The target is a phage tail protein from Streptomyces.

Target sequence: MDQTAAPAATYRFVCTVNGDSVAFNSASGLEVGYTTKERRDESGQWQVSTGQQEPLTISLRRGEPGSAKGVWAEWIAGAGQGERLKREVTISLLDESGAAPLVTWKVTNALPKEASAHDLDGDGTYEFEKFVLVGEQTTVQFH

Starting minibinder: EEEEEEEEEVDTDGDEDLRVISRRVRDDDDVVVYLDIWPPGVRIPFRIRLRLTKDDDDVNAEVEIPFQKNGEEQRIRVRFR

Predicted complex (target, then binder):
């Protein structure tokens, strides 16, 4: 099951990089994956704990134009030129009103992987059709 | 490959409002357990994926998953077989 949100509101996810935010209406790949470490105890039962968190690929679709100038453009352009500038990205799922976050994913060491974006009016204000990033680790916060 | 959905008992440190459902799926040589977790007021679960390196379906296991709530780290404890 993918973490795809299709709420009645146009934009349910807010994705923030370096203080600049873009709202998207759907997101996938927000699952947090772990390998496990397994050990058999003296009673013969398996004890299982989380091992390494697996890298994740997050896809965000249909972004609201706005504060995507500068930071997002530079980050994406740099990645296209082979720059590997890792950034922290926060992604918040908002309530149905769009006013309050319900869950926030903080993705560490993220890199852009793909972006399909349109520069509105030529002023550096972007609307994303699709933005894909790869992250090393994620922590999750409930609000 | 068959998907089964079942509800698992969840132990948290005093947080009884979380709903957790586990589902086991085979992926090649691995077994993958998905834990779907619904915080209060959330209609879309966030998902934890556990990749087990053991392929024994009779493994009784208890796993703790950390998360943040109210600025405090909490753990979801899930028991599965």
């Amino acid at each position: 099951m993918d973490q795809t949100a299709a709420p009645a509101a146009t934009y349910r996810f807010v994705c923030t990089v370096n203080g600049d935010s873009v709202a998207f209406n759907s997101a996938s790949g927000l699952e947090v994956g772990y390998t496990t470490k397994e050990r058999r105890d003296e009673s013969g039962q398996w004890q299982v704990s989380t091992g390494q968190q697996e890298p994740l690929t997050i896809s965000l679709r249909r972004g609201e134009p706005g504060s995507a100038k500068g930071v997002w453009a530079e980050w994406i352009a740099g990645a296209g030129q082979g720059e590997r500038l890792k950034r922290e990205v926060t992604i918040s799922l908002l309530d149905e009103s769009g006013a309050a976050p319900l869950v926030t994913w903080k993705v560490t060491n993220a890199l852009p992987k793909e972006a399909s974006a349109h520069d509105l009016d030529g002023d550096g204000t972007y609307e994303f059709e699709k933005f894909v990033l790869v992250g090393e680790q994620t922590t999750v916060q409930f609000h | 490959e068959e998907e089964e959905e079942e509800e698992e008992e969840v132990d948290t440190d005093g947080d009884e409002d979380l709903r957790v459902i586990s589902r086991r799926v085979r992926d090649d040589d691995d077994v993958v357990v998905y834990l779907d977790i619904w915080p209060p007021g959330v209609r879309i679960p966030f998902r934890i994926r556990l990749r087990l390196t053991k392929d024994d379906d009779d493994v009784n296991a208890e796993v703790e998953i950390p998360f943040q709530k109210n600025g405090e780290e909490q753990r979801i404890r899930v028991r599965f077989r």

Every structure and outcome here is a computed prediction, and none rests on a binding measurement.

## Round 1: R49I

What happens when isoleucine replaces R49, in the binder's fourth strand?

Prediction: Computed binding stays about level, so the starting design remains the parent. R49 forms a salt bridge with target E54 and lies against G33. Isoleucine trades these for contact with target E31 but keeps the backbone hydrogen bonds to V32 and Y34, while binder I44 meets target L93. The strand pairing probably matters more than the charge.

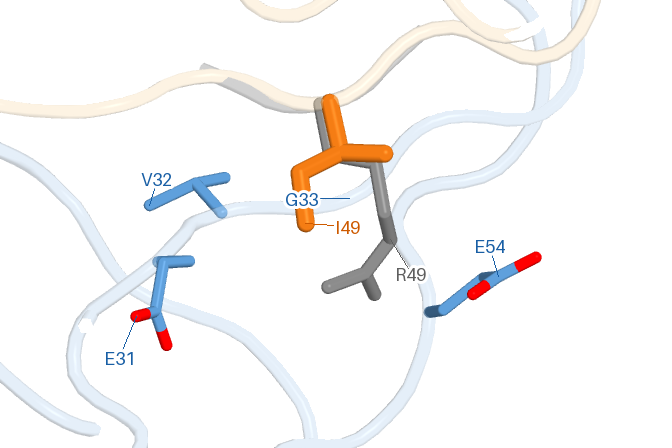
R49I beside target E31, V32, G33 and E54, with the old side chain gray, the new one orange and target residues blue. The close-ups each come from a single predicted structure, whose polar contacts are dashed; the text counts only contacts that most of the models share.

## Round 2: Y34L and I65L

How does the binder fare with leucine at both 34, in its third strand, and 65, in its fifth?

Prediction: The swaps leave predicted affinity about where it was and are not kept. Binder Y34 only grazes target E31, as binder I65 does target Y34 and T50. Neither leucine holds a contact, but there seems to be little to lose. Binder I44 again reaches target L93.

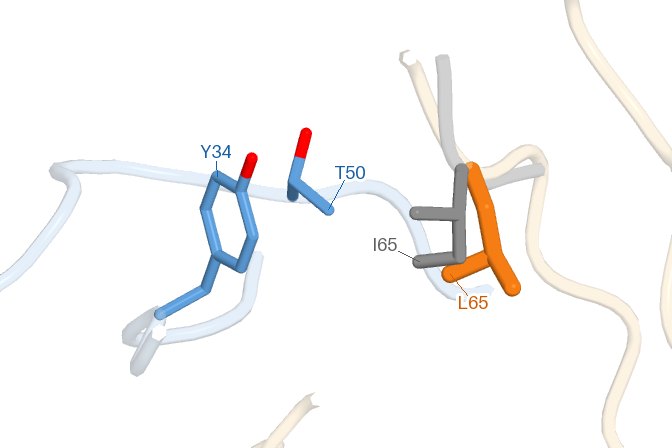
I65L with target Y34 and T50.

## Round 3: I44F

What does an aromatic ring do at binder loop position 44?

Prediction: Computed binding hardly moves, and the parent stays. I44 has no lasting partner in the parent, whereas phenylalanine settles against target F13, L30, L93 and W105. A ring is a chemically reasonable match for this hydrophobic patch, and the contacts do not explain why it brings no gain.

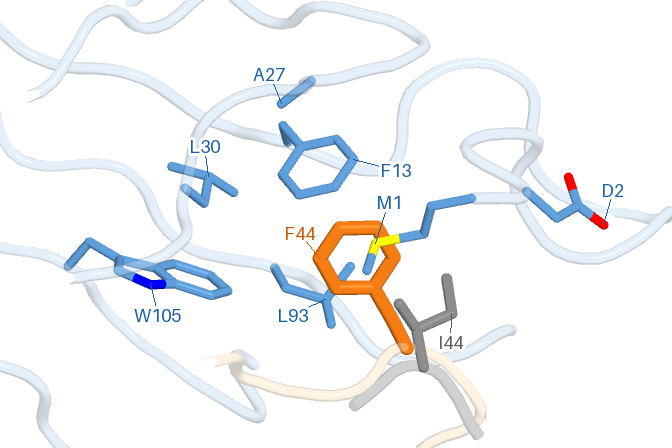
I44F among target residues including F13, L30, L93 and W105.

## Round 4: Y34T

What follows from swapping binder Y34 for threonine?

Prediction: Predicted affinity falls, and the swap is dropped. The faint contact with target E31 disappears, and binder I44 meets target L93. Both also happen in round 2 without a penalty, so the contacts do not account for the fall. Perhaps a larger side chain here supports the binder's own fold.

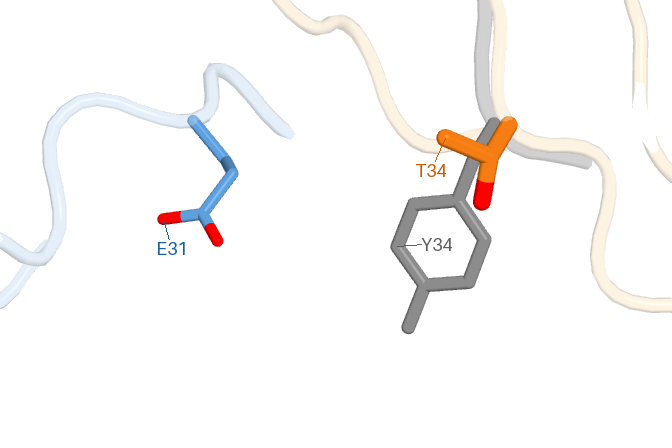
Binder swap Y34T near target E31.

## Round 5: I48V and R75P

What is the effect of pairing I48V, in the binder's fourth strand, with R75P, in its sixth?

Prediction: There is no clear change in computed binding, and the parent stands. The shorter valine keeps contact with target Y34 but loses V32, while binder position 75 has no steady partner either way. New contacts from binder I44, P66 and F67, to target L93, Y34 and V140 respectively, may offset the loss.

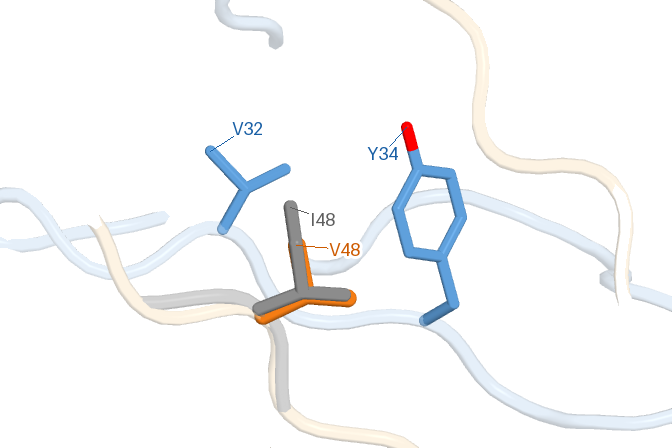
I48V with target V32 and Y34.

## Round 6: L52R

How does a charged side chain fare in place of L52, at the end of the binder's fourth strand?

Prediction: Predicted affinity holds steady, so leucine stays. L52 rests against target T36 and V48. Arginine retains only the V48 contact, and binder V63 picks up target S49. The aliphatic stem of arginine plausibly stands in for leucine.

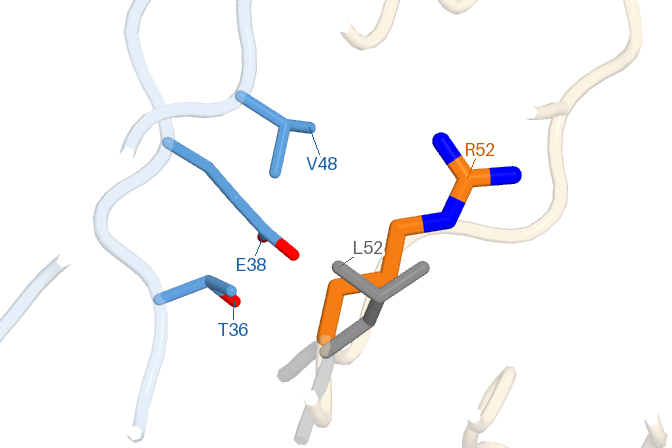
L52R with target T36, E38 and V48.

## Round 7: R43M and R49K

What if two binder arginines change together, loop residue R43 to methionine and strand residue R49 to lysine?

Prediction: Computed binding is much the same, and neither swap is carried forward. Methionine gives up a marginal contact with target E96. Lysine, though still positive, loses the salt bridge to target E54 and the contact with G33. Its backbone bonds to target V32 and Y34 persist, again suggesting that the salt bridge is dispensable.

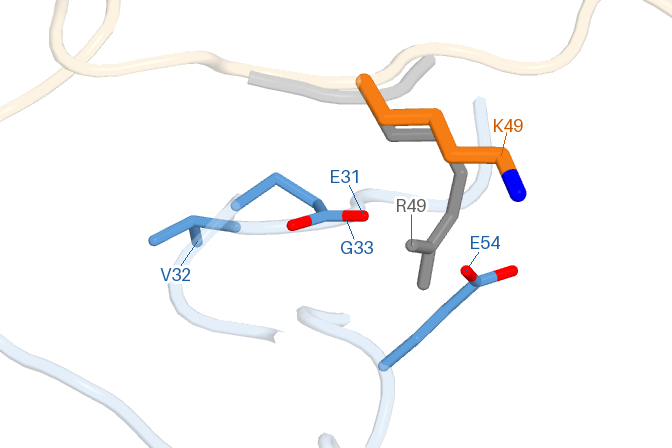
R49K with target E31, V32, G33 and E54.

## Round 8: K69R

Does it matter whether position 69, in the binder's fifth strand, holds lysine or arginine?

Prediction: Predicted affinity is essentially unchanged, and the parent is retained. Both side chains are long, flexible and positive, and both merely brush target F142, which fits the similar outcome.

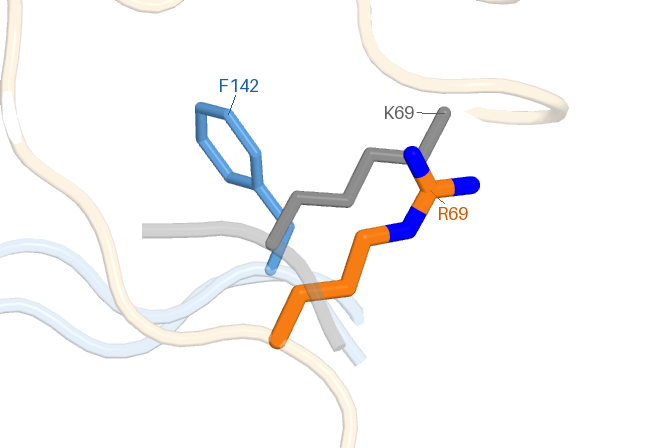
K69R next to target F142.

## Round 9: I44V

What comes of shortening binder I44 to valine?

Prediction: Computed binding goes up sharply, and this design becomes the parent. Where isoleucine has no stable contact, valine nestles against target L93 and L102. Binder V42 moves from target L102 to F142, and binder D58 gains a contact with target Q45 and a backbone hydrogen bond with W46.

Reaching target L93 brings no gain in earlier rounds, whether with isoleucine or phenylalanine. The likelier explanation is that the smaller side chain lets the binder seat differently along the target.

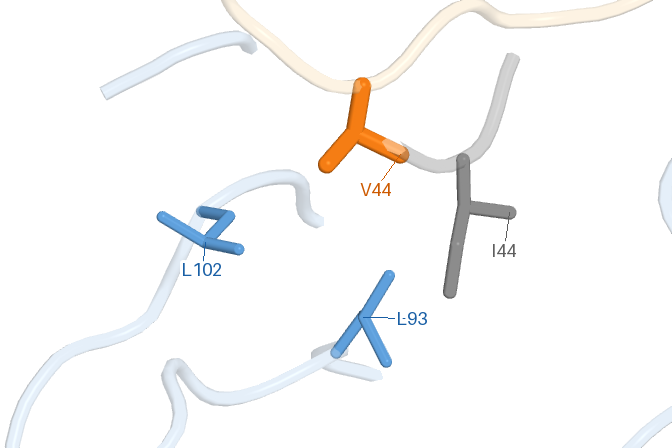
I44V with target L93 and L102, the old binder overlaid on the new pose.

## Round 10: K69F

With V44 in place, how does the binder respond to phenylalanine at 69?

Prediction: Predicted affinity falls steeply, so lysine stays. In this parent K69 lies against target F142, and phenylalanine does too. The losses are elsewhere: binder V44 leaves target L102, binder I65 leaves target Y34, and binder D58 loses its backbone bond to target W46. A rigid ring may disturb the seating in a way that flexible lysine and arginine do not.

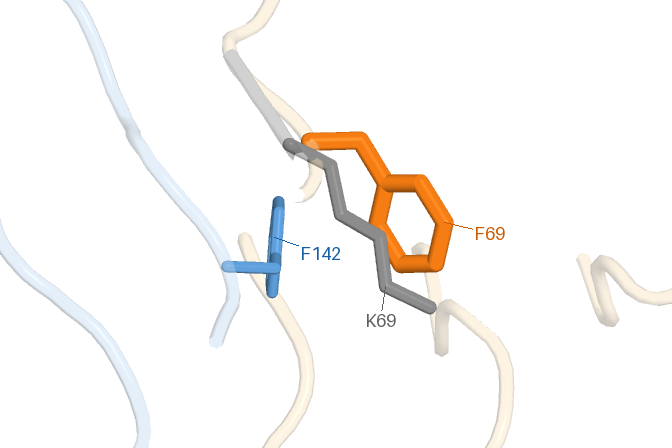
K69F next to target F142.

## Round 11: R49W

What does tryptophan do in place of binder R49?

Prediction: It makes little difference to computed binding and is not adopted. R49 now forms salt bridges with target E31 and E54. Tryptophan lies against both instead, keeping the contact with target G33 and the backbone bonds to V32 and Y34. As with isoleucine and lysine, the main chain seems to do the work.

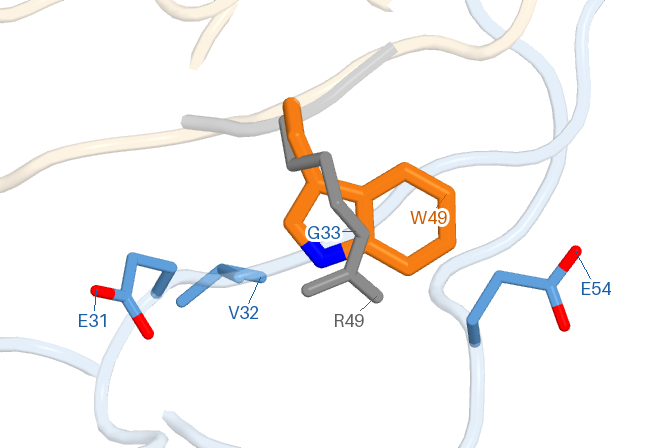
R49W with target E31, V32, G33 and E54.

## Round 12: P39N and V59F

How do P39N, in a binder loop, and V59F, in the fifth strand, perform together?

Prediction: Predicted affinity neither rises nor falls appreciably, and the parent continues. Each position keeps its target partners: F142 for 39, and W46 and V48 for 59. Binder L18 gains target F142 as binder V42 shifts from it to V103, while binder V44 and D58 lose target L102 and Q45 respectively. The gains and losses may roughly cancel.

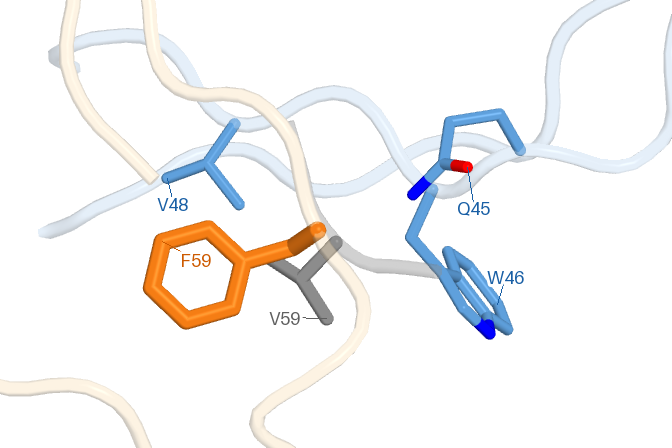
V59F with target Q45, W46 and V48.

## Round 13: F46W

What happens when F46, in the binder's fourth strand, grows to tryptophan?

Prediction: Computed binding goes down, and the swap is discarded. The larger ring keeps target V140 and F142 and adds V32 and W105, and the binder's fifth strand gains contacts with target Q45 and V48. However, binder V42, V44 and D58 part from target F142, L102 and Q45 respectively. The extra bulk may unsettle the arrangement that arrives with V44.

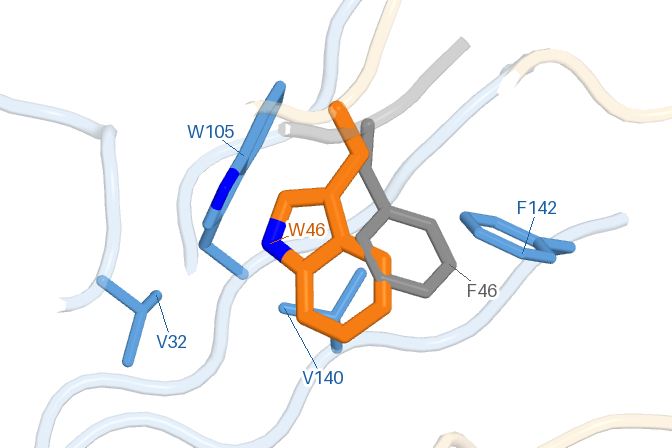
F46W with target V32, W105, V140 and F142.

## Round 14: L52T

How does a small polar threonine compare with binder L52?

Prediction: A large fall in predicted affinity leaves the parent in place. Leucine only skims target T36 and V48 in this parent. Threonine makes a hydrogen bond to target E38, but binder V44 loses target L102. Since arginine is tolerated here in round 6, on the earlier parent, short reach or beta branching is a likelier problem than polarity alone.

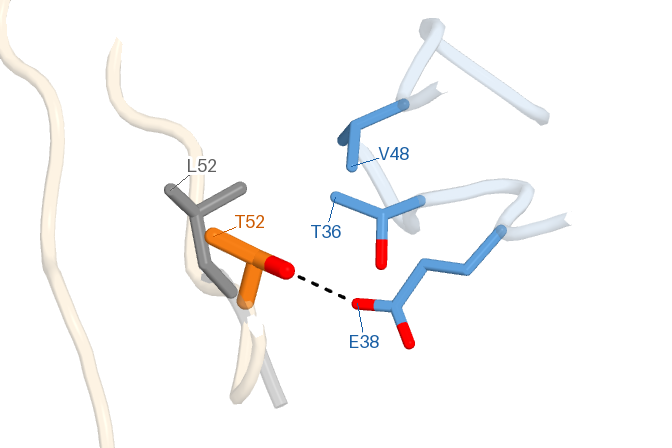
L52T with target T36, E38 and V48.

## Round 15: F46L and L52W

What results from changing both ends of the binder's fourth strand, with F46L and L52W?

Prediction: Predicted affinity rises, and both swaps pass into the new parent. L46 keeps the contacts with target V140 and F142. W52 presses against target E38 and V48, replacing leucine's glancing contacts. Binder N60 gains target Q45, although binder D58 loses its backbone bond to target W46. Fuller coverage by tryptophan and reduced bulk at 46 are both plausible causes, but neither swap is tested alone.

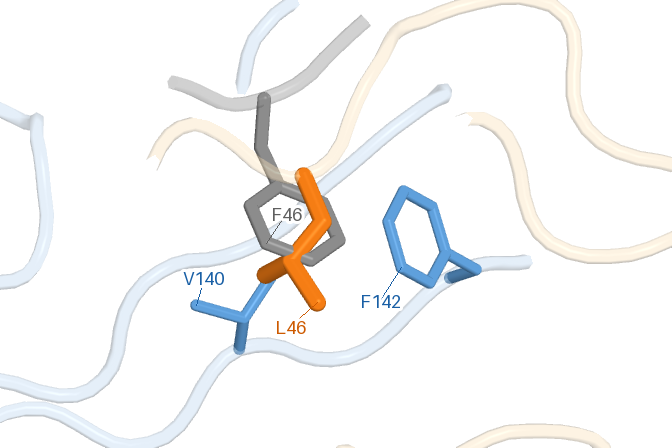
F46L with target V140 and F142.

## Round 16: I48V

What does binder swap I48V do by itself on this parent?

Prediction: Computed binding remains about the same, and isoleucine stays. Either side chain contacts target Y34, while binder D58 loses a hydrogen bond to target Q45 at no evident cost. As in round 5, isoleucine's extra carbon appears to add little.

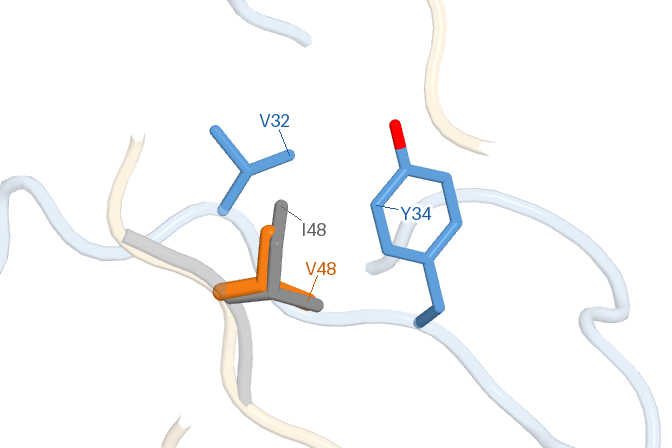
I48V beside target V32 and Y34.

## What the predictions favor

The best design is the parent from round 15, carrying I44V, F46L and L52W. Its computed binding is far above that of the start, and its interface is modelled with confidence.

Final sequence: EEEEEEEEEVDTDGDEDLRVISRRVRDDDDVVVYLDIWPPGVRVPLRIRLRWTKDDDDVNAEVEIPFQKNGEEQRIRVRFR

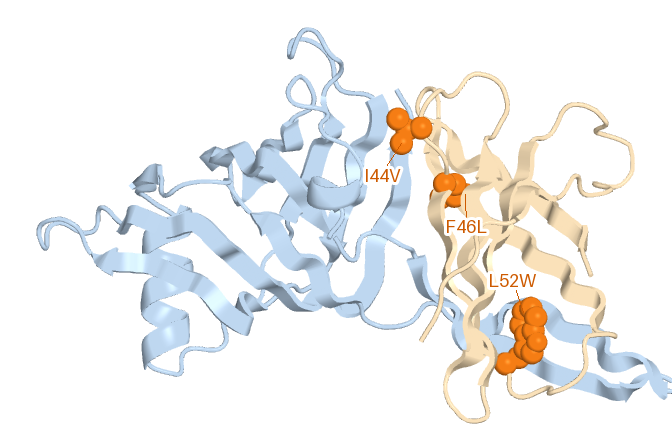
The final complex, with the target pale blue, the binder pale orange and the side chains from I44V, F46L and L52W as orange spheres.

The predictions favor a binder that pairs its strands with the target's. Backbone hydrogen bonds join binder R47 and R49 to the target's V32 to Y34 stretch, binder N60 and E62 to its W46 to V48 stretch, and binder Q68 to target V140 and F142. Within this framework, binder position 49 accepts charged, aliphatic or aromatic side chains, and 48 takes isoleucine or valine against target Y34.

Elsewhere, size seems to matter. The models favor a small hydrophobic valine at binder 44, against target L93, L102 and V103. They also favor leucine at binder 46, against target V140 and F142, together with tryptophan at binder 52, across target E38 and V48. Binder P39, V42, F67 and K69 gather around target F142, with a flexible, positive side chain suiting 69.

The binder swaps to avoid are K69F, L52T, F46W and Y34T. An added ring or hydrogen bond does not by itself raise predicted affinity, so each swap is best judged by what happens across the whole interface.